# Mutating a minibinder against an SNase-like nuclease

The target is a nuclease (SNase-like) protein from Phyllobacteriaceae.

Target sequence: MPICGSGQRVNCVVDGDTIWINREKFRLEGFNAPEMNGSCDRERRLAVQARDELRRALNGHRFTIERNGQDRYGRTLATIRVEGRDVGQGLIRKGLAHEWRGFKENWC

Starting minibinder: SRERERRRRRVRRLLKRLDKAIDVMLDNALDIAAEIIDEKEKLYADSPEAMAKLKRAIELAKEANALIGKDDEAAKKVLRRILRILRQV

This is the structural model for those sequences.
Amino acid sequence: MPICGSGQRVNCVVDGDTIWINREKFRLEGFNAPEMNGSCDRERRLAVQARDELRRALNGHRFTIERNGQDRYGRTLATIRVEGRDVGQGLIRKGLAHEWRGFKENWC
Amino acid sequence: SRERERRRRRVRRLLKRLDKAIDVMLDNALDIAAEIIDEKEKLYADSPEAMAKLKRAIELAKEANALIGKDDEAAKKVLRRILRILRQV
């Protein structure tokens, strides 16, 4: 599964919390990933690492998609599991995401 | 209040980030626009005029969400309209 480019998307990873599968976009919930356009170099570097780790975790593995409804912007919220394990928890364990605690935490 | 002033400074920073993101990082631009809408709803809850503009921005954000990854040039145009609205609130 590649990194998403411009144009129409089928199967690709956008960043640490956004992925396209079968032409459908999913926003992964339960964690905060660093932002690709974050305010400091550390956040931007971690954002690339989180994206690449999400891609690595899914490539060559069977995974499941649990759809958790839509937010008010129409984004489909989801949990993705590999071998029963939430990939978001894997990112947190590696220091590439923070557990969602009701607010956005600082990466810098 | 101090909280209100911190929120205003955060919104100013987010608006600058949105402007930069629209042409190069559409998924990030949508996320930033959503965050600005959320913050401005907290700042201007007592203003029917502001809330009407924010509701329009939410509808445009839904349109942008549907376009990103499918028609990125159209998505950029919608995001530019959102930015203009958010600057007026």

All structures and binding outcomes here are computer predictions, not measurements.

## 1. Position 70

The first variant puts asparagine in place of Lys70, a binder loop residue that lies against the target's Trp20. Assuming the binder acquires this mutation, the complex is predicted to be about as stable as before. The shorter asparagine only grazes Trp20, suggesting that the lysine's contact contributes little. The starting design remains the baseline.

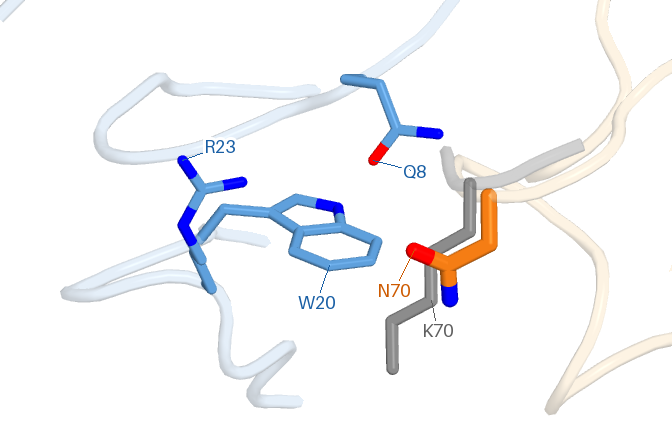
Asparagine (orange) in place of binder Lys70 (gray), with target Gln8, Trp20 and Arg23 in blue. Throughout, dashed lines are the polar contacts of just the one model drawn; the text counts only contacts that most of the models share.

## 2. Positions 62 and 70

Asparagine in place of Lys70 returns, together with isoleucine in place of Lys62, which rests on target Tyr73 from the binder's third helix. Scored against the target, this variant shows essentially no change in predicted affinity. Isoleucine still meets Tyr73, so a hydrocarbon surface may be enough here. Asn70 again skims Trp20, and binder Ala34 and Asp38 lose their hydrogen bonds to Tyr73. Neither mutation is kept.

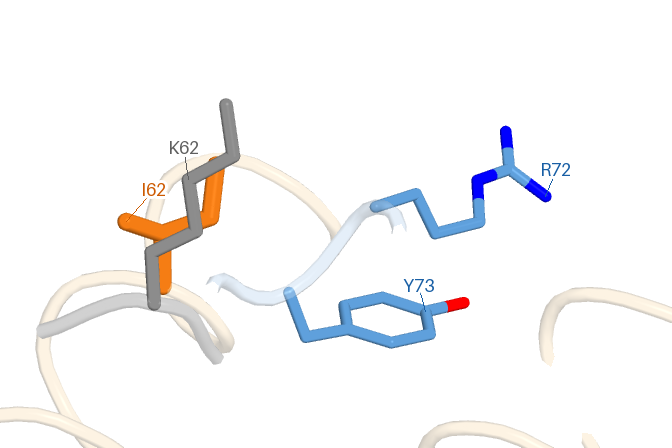
Isoleucine in place of binder Lys62, with target Arg72 and Tyr73.

## 3. Position 28

Next comes aspartate in place of Asn28, a second-helix residue that hydrogen-bonds to target Glu35 and touches Asn37. With this mutation, the modelled association seems to hold. Aspartate nestles against target Met36 and Asn37 and hydrogen-bonds to their backbone, but brings its charge near target Asp15. Binder Arg17 also loses its hydrogen bond to the Asn37 side chain, and binder Met25 slips off that residue. Gains and losses plausibly cancel, and Asn28 stays.

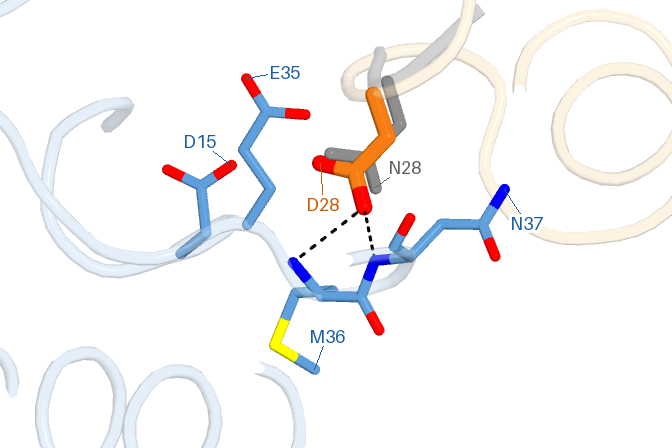
Aspartate in place of binder Asn28, with target Asp15, Glu35, Met36 and Asn37.

## 4. Position 15

This variant has lysine in place of Leu15, which sits in the binder's first helix without any lasting contact with the target. Once lysine is introduced, the predicted interaction persists much as it was. The new side chain also stays clear of the interface, which probably explains the indifference, although binder Ile37 now reaches target Tyr73. The baseline is unchanged.

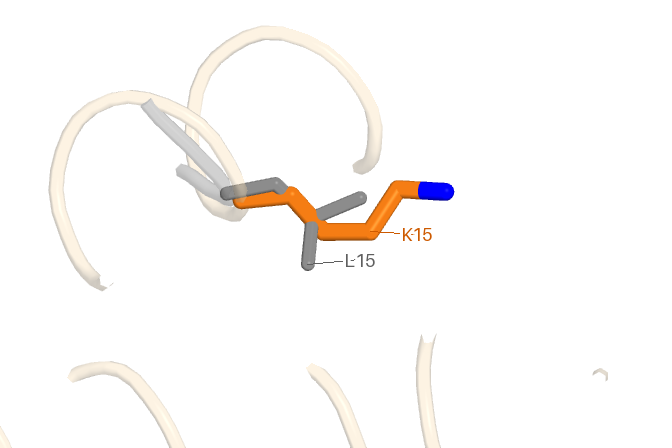
Lysine in place of binder Leu15, with no target residue near enough to draw.

## 5. Position 25

Here we have leucine in place of Met25, a binder loop residue leaning on target Met36 and Asn37. The variant's computed grip is no tighter or looser than before. Leucine gives up Met36 and merely brushes Asn37, so the methionine's packing seems to be worth little. Leucine is not carried forward.

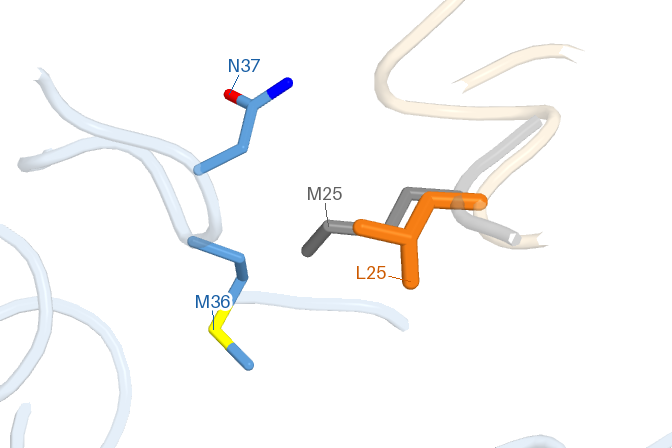
Leucine in place of binder Met25, with target Met36 and Asn37.

## 6. Positions 34 and 59

The binder takes valine in place of Ala34 and lysine in place of Glu59. Ala34, in the second helix, touches target Tyr73 and hydrogen-bonds to it through its own backbone; Glu59, in the third, is off the interface. Assuming both mutations, the complex is expected to be about as stable as before. Valine contacts target Tyr73 and Arg75 but loses the hydrogen bond, while Lys59 finds no partner. Neither is retained.

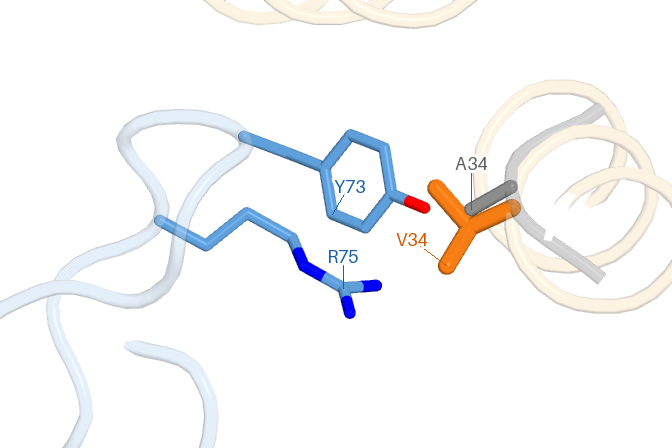
Valine in place of binder Ala34, with target Tyr73 and Arg75.

## 7. Position 34

Now valine in place of Ala34, the binder residue tucked against target Tyr73, is tested alone. Scored against the target, it gives no real change in predicted affinity. The same exchange appears, with packing against target Arg75 gained and the backbone hydrogen bond lost, perhaps an even trade. It also suggests that Lys59 was masking nothing in the previous variant. Ala34 stays.

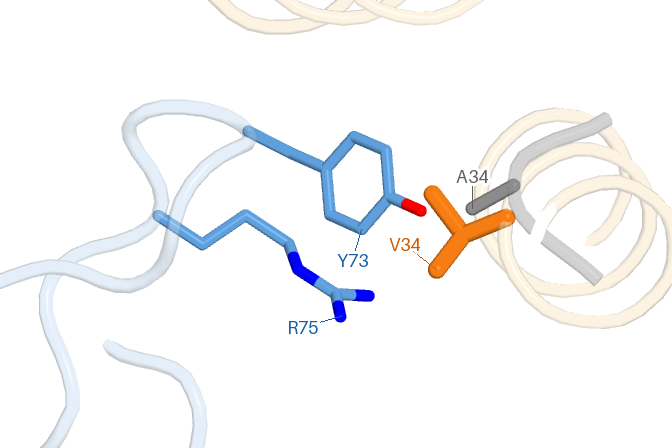
Valine alone in place of binder Ala34, with target Tyr73 and Arg75.

## 8. Positions 28 and 62

This variant combines leucine in place of Asn28, the binder's link to target Glu35 and Asn37, with aspartate in place of Lys62, which lies on target Tyr73. With this pair, the predicted association deteriorates.

Leucine still touches Asn37 but cannot hydrogen-bond to Glu35, and binder Arg17 and Met25 lose contacts with Asn37. Asp62 still meets Tyr73, though it offers less hydrocarbon than lysine or isoleucine. A nonpolar group at 28 or a carboxylate at 62 could be responsible; the two are not separated, and both are dropped.

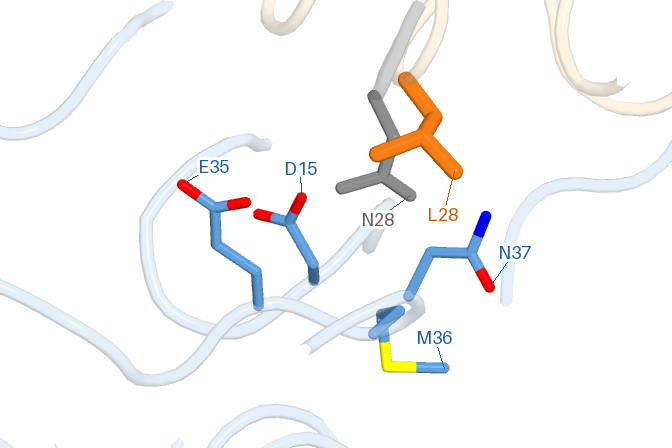
Leucine in place of binder Asn28, with target Asp15, Glu35, Met36 and Asn37.

## 9. Position 34

Glycine in place of Ala34 removes the binder's methyl group beside target Tyr73. Once it is introduced, the modelled interaction carries on largely unaltered. Glycine hardly reaches the tyrosine, and binder Asp38 loses its hydrogen bond to it. Possibly in compensation, binder Ile37 meets Tyr73 and binder Glu35 meets target Lys104. Position 34 appears tolerant from glycine to valine, and the baseline stands.

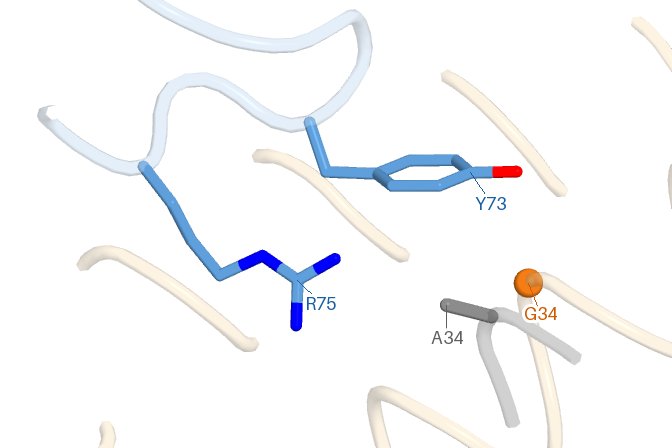
Glycine in place of binder Ala34, with target Tyr73 and Arg75.

## 10. Position 38

The mutation is glutamate in place of Asp38, a second-helix residue that forms a salt bridge with target Arg72 and a hydrogen bond with Tyr73. The variant's predicted grip is tighter than before.

Glutamate gives up the salt bridge, keeps the hydrogen bond and now also lies against Tyr73. Its extra methylene probably lets one side chain offer the tyrosine both a polar partner and a packing surface, while binder Glu41 still attends to Arg72. The Glu38 design becomes the baseline.

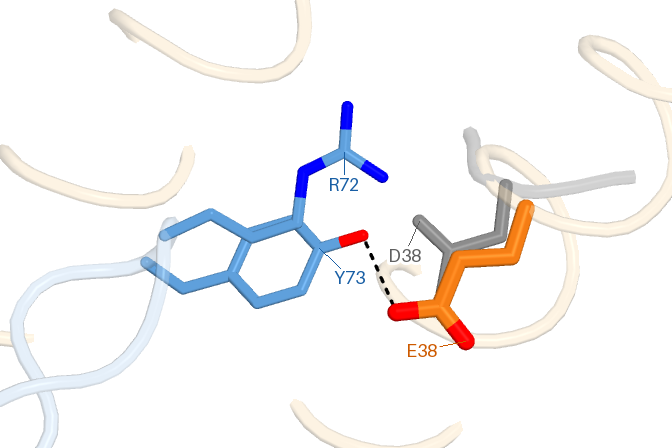
Glutamate in place of binder Asp38, with target Arg72 and Tyr73.

## 11. Position 17

Next is alanine in place of Arg17, which reaches from the binder's first helix to hydrogen-bond with the side chain and backbone of target Asn37. Assuming the binder acquires alanine, the complex is predicted to be less stable.

Alanine cannot span the gap, and neighboring contacts go too: binder Met25 leaves Asn37, and binder Asn28 leaves target Glu35 and Asn37. Since the bond to the Asn37 side chain was expendable in variant 3, the arginine's value probably lies in steadying this whole patch. Arg17 is kept.

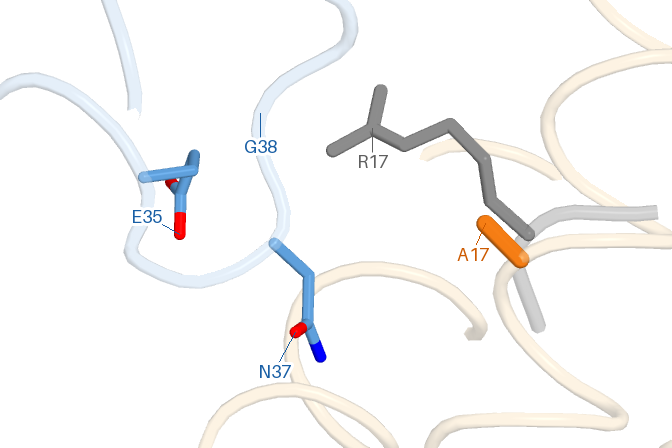
Alanine in place of binder Arg17, with target Glu35, Asn37 and Gly38.

## 12. Positions 41 and 70

This variant carries glutamine in place of Glu41 and leucine in place of Lys70. Glu41, in the binder's second helix, pairs with target Arg72; in the present baseline, Lys70 touches target Trp20 and makes a backbone hydrogen bond to Gln8. Scored against the target, the variant shows a loss in predicted affinity.

Gln41 reduces the salt bridge to a hydrogen bond, Leu70 disengages, and binder Asn28 loses its bond to target Glu35. The tolerance of asparagine at 70 casts some suspicion on the lost charge at 41, but that was in another background, and neither mutation is isolated. Both are discarded.

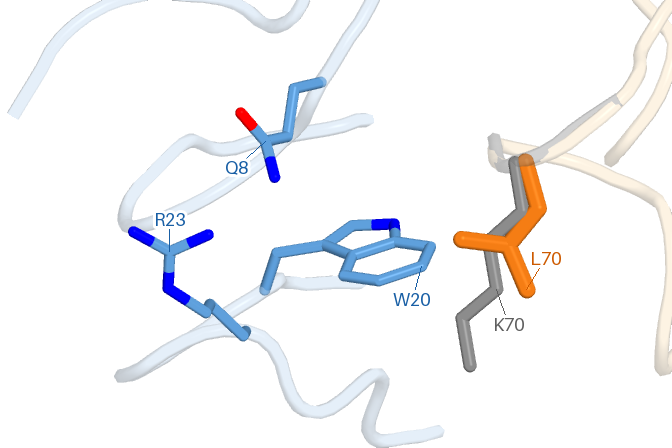
Leucine in place of binder Lys70, with target Gln8, Trp20 and Arg23.

## 13. Positions 27 and 70

Here the binder has lysine in place of Asp27 and arginine in place of Lys70. Asp27, in the second helix, forms a salt bridge with target Arg9 and touches Val14, while Lys70 contacts target Gln8 and Trp20. With these mutations, the predicted association improves.

Lys27 lies along target Val14 and Asp15 and forms salt bridges with Asp15 and Asp17, albeit close to the like-charged target Arg27. Arg70 stays on Trp20 and hydrogen-bonds to the backbone of target Arg23. Binder Ile68 gains a backbone hydrogen bond to target Lys25, while binder Arg17 loses its bond to the Asn37 side chain. A cation suits the acidic patch, and a guanidinium suits an aromatic ring with backbone nearby, so either could contribute. Both enter the baseline.

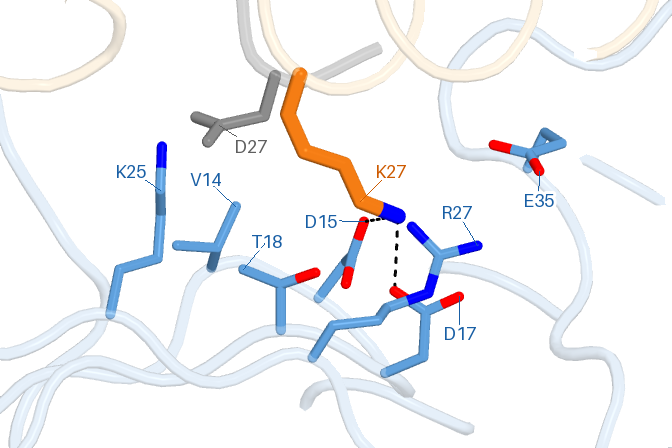
Lysine in place of binder Asp27, with target residues including Val14, Asp15, Asp17 and Arg27.

## 14. Position 10

The next variant puts aspartate in place of Arg10, a first-helix residue with no persistent target contact. Once it is introduced, the predicted interaction weakens sharply.

Aspartate makes no contact either, yet the pose shifts. Binder Asp19, Lys20 and Asp23 now meet target Ser6, Ile3 and Arg9, respectively, while binder Met25 leaves Met36 and Asn37 and binder Asn65 loses its hydrogen bond to target Lys25. Local contacts do not explain this; the charge reversal may act indirectly. Arg10 stays.

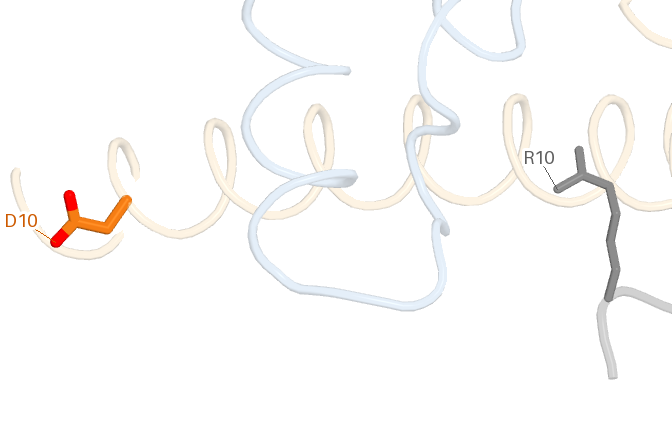
Aspartate in place of binder Arg10, with the old binder laid onto the new pose and no target residue near enough to draw.

## 15. Position 25

Now comes phenylalanine in place of Met25, the binder loop residue resting on target Met36 and Asn37. The variant's computed grip is tighter than before. Phenylalanine contacts only Met36, so the gain may reflect a better fit, with a broad, rigid ring against the methionine's sulfur and hydrocarbon. That would agree with leucine, which missed Met36 and gained nothing. Phe25 joins the baseline.

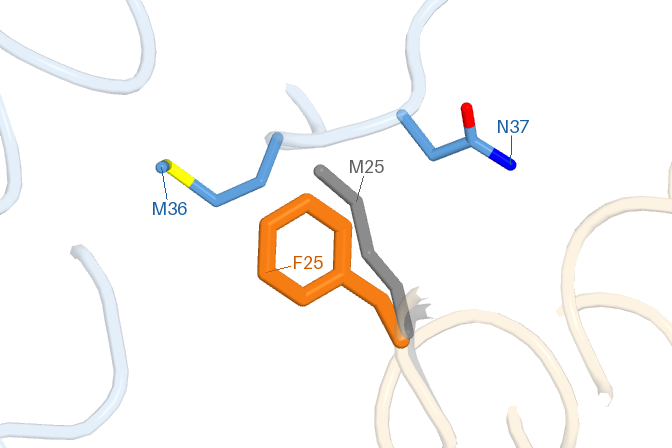
Phenylalanine in place of binder Met25, with target Met36 and Asn37.

## 16. Positions 27 and 70

Aspartate in place of Lys27 and lysine in place of Arg70 restore the binder's original residues. Lys27 pairs with target Asp15 and Asp17, while Arg70 engages target Trp20 and the Arg23 backbone. Assuming both mutations, the complex is predicted to be far less stable.

Asp27 returns to target Arg9, Lys70 recovers its bond to Gln8, and the link from binder Ile68 to target Lys25 disappears. The old contacts appear to be poor substitutes, though again the two positions cannot be separated. Lys27 and Arg70 are retained.

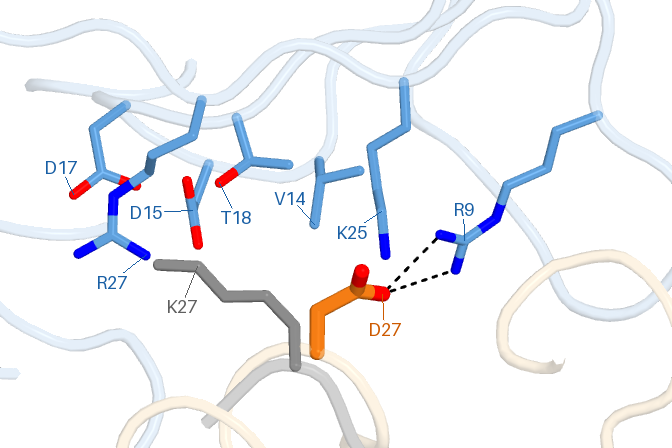
Aspartate in place of binder Lys27, with target residues including Arg9, Val14, Asp15 and Asp17.

## The resulting design

The best design is variant 15, carrying Phe25, Lys27, Glu38 and Arg70. It is predicted to bind far better than the starting design, with a confidently modelled interface.

Final sequence: SRERERRRRRVRRLLKRLDKAIDVFLKNALDIAAEIIEEKEKLYADSPEAMAKLKRAIELAKEANALIGRDDEAAKKVLRRILRILRQV

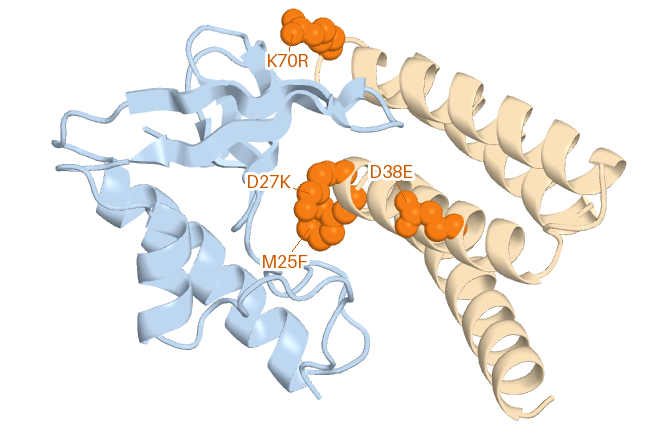
The final complex, with the target pale blue, the binder pale orange and the mutated side chains as orange spheres.

## What this target wants from a binder

The predictions favor surrounding the target's Tyr73, here with binder Ala34, Glu38, Ile58, Ala61 and Lys62. Position 38 does better with glutamate, long enough to pack as well as hydrogen-bond, while 34 accepts several small residues. The flanking target arginines take acidic partners: binder Glu41 for Arg72, and binder Asp31 for Arg27 and Arg75.

At the target's Glu35–Asn37 loop, the models favor an aromatic ring at binder position 25 against Met36, a polar residue at 28, and arginine at 17, which ends up salt-bridged to target Glu35. They also favor, as a pair, lysine at 27 facing target Asp15 and Asp17 and arginine at 70 against target Trp20. Binder Asn65 and Ile68 add hydrogen bonds to target Lys25, though neither was mutated.

The predictions argue against trimming binder Arg17 to alanine, restoring Asp27 with Lys70, and combining Leu28 with Asp62 or Gln41 with Leu70. They also warn against aspartate at position 10, where a residue that never steadily touches the target still appears to influence how the binder docks.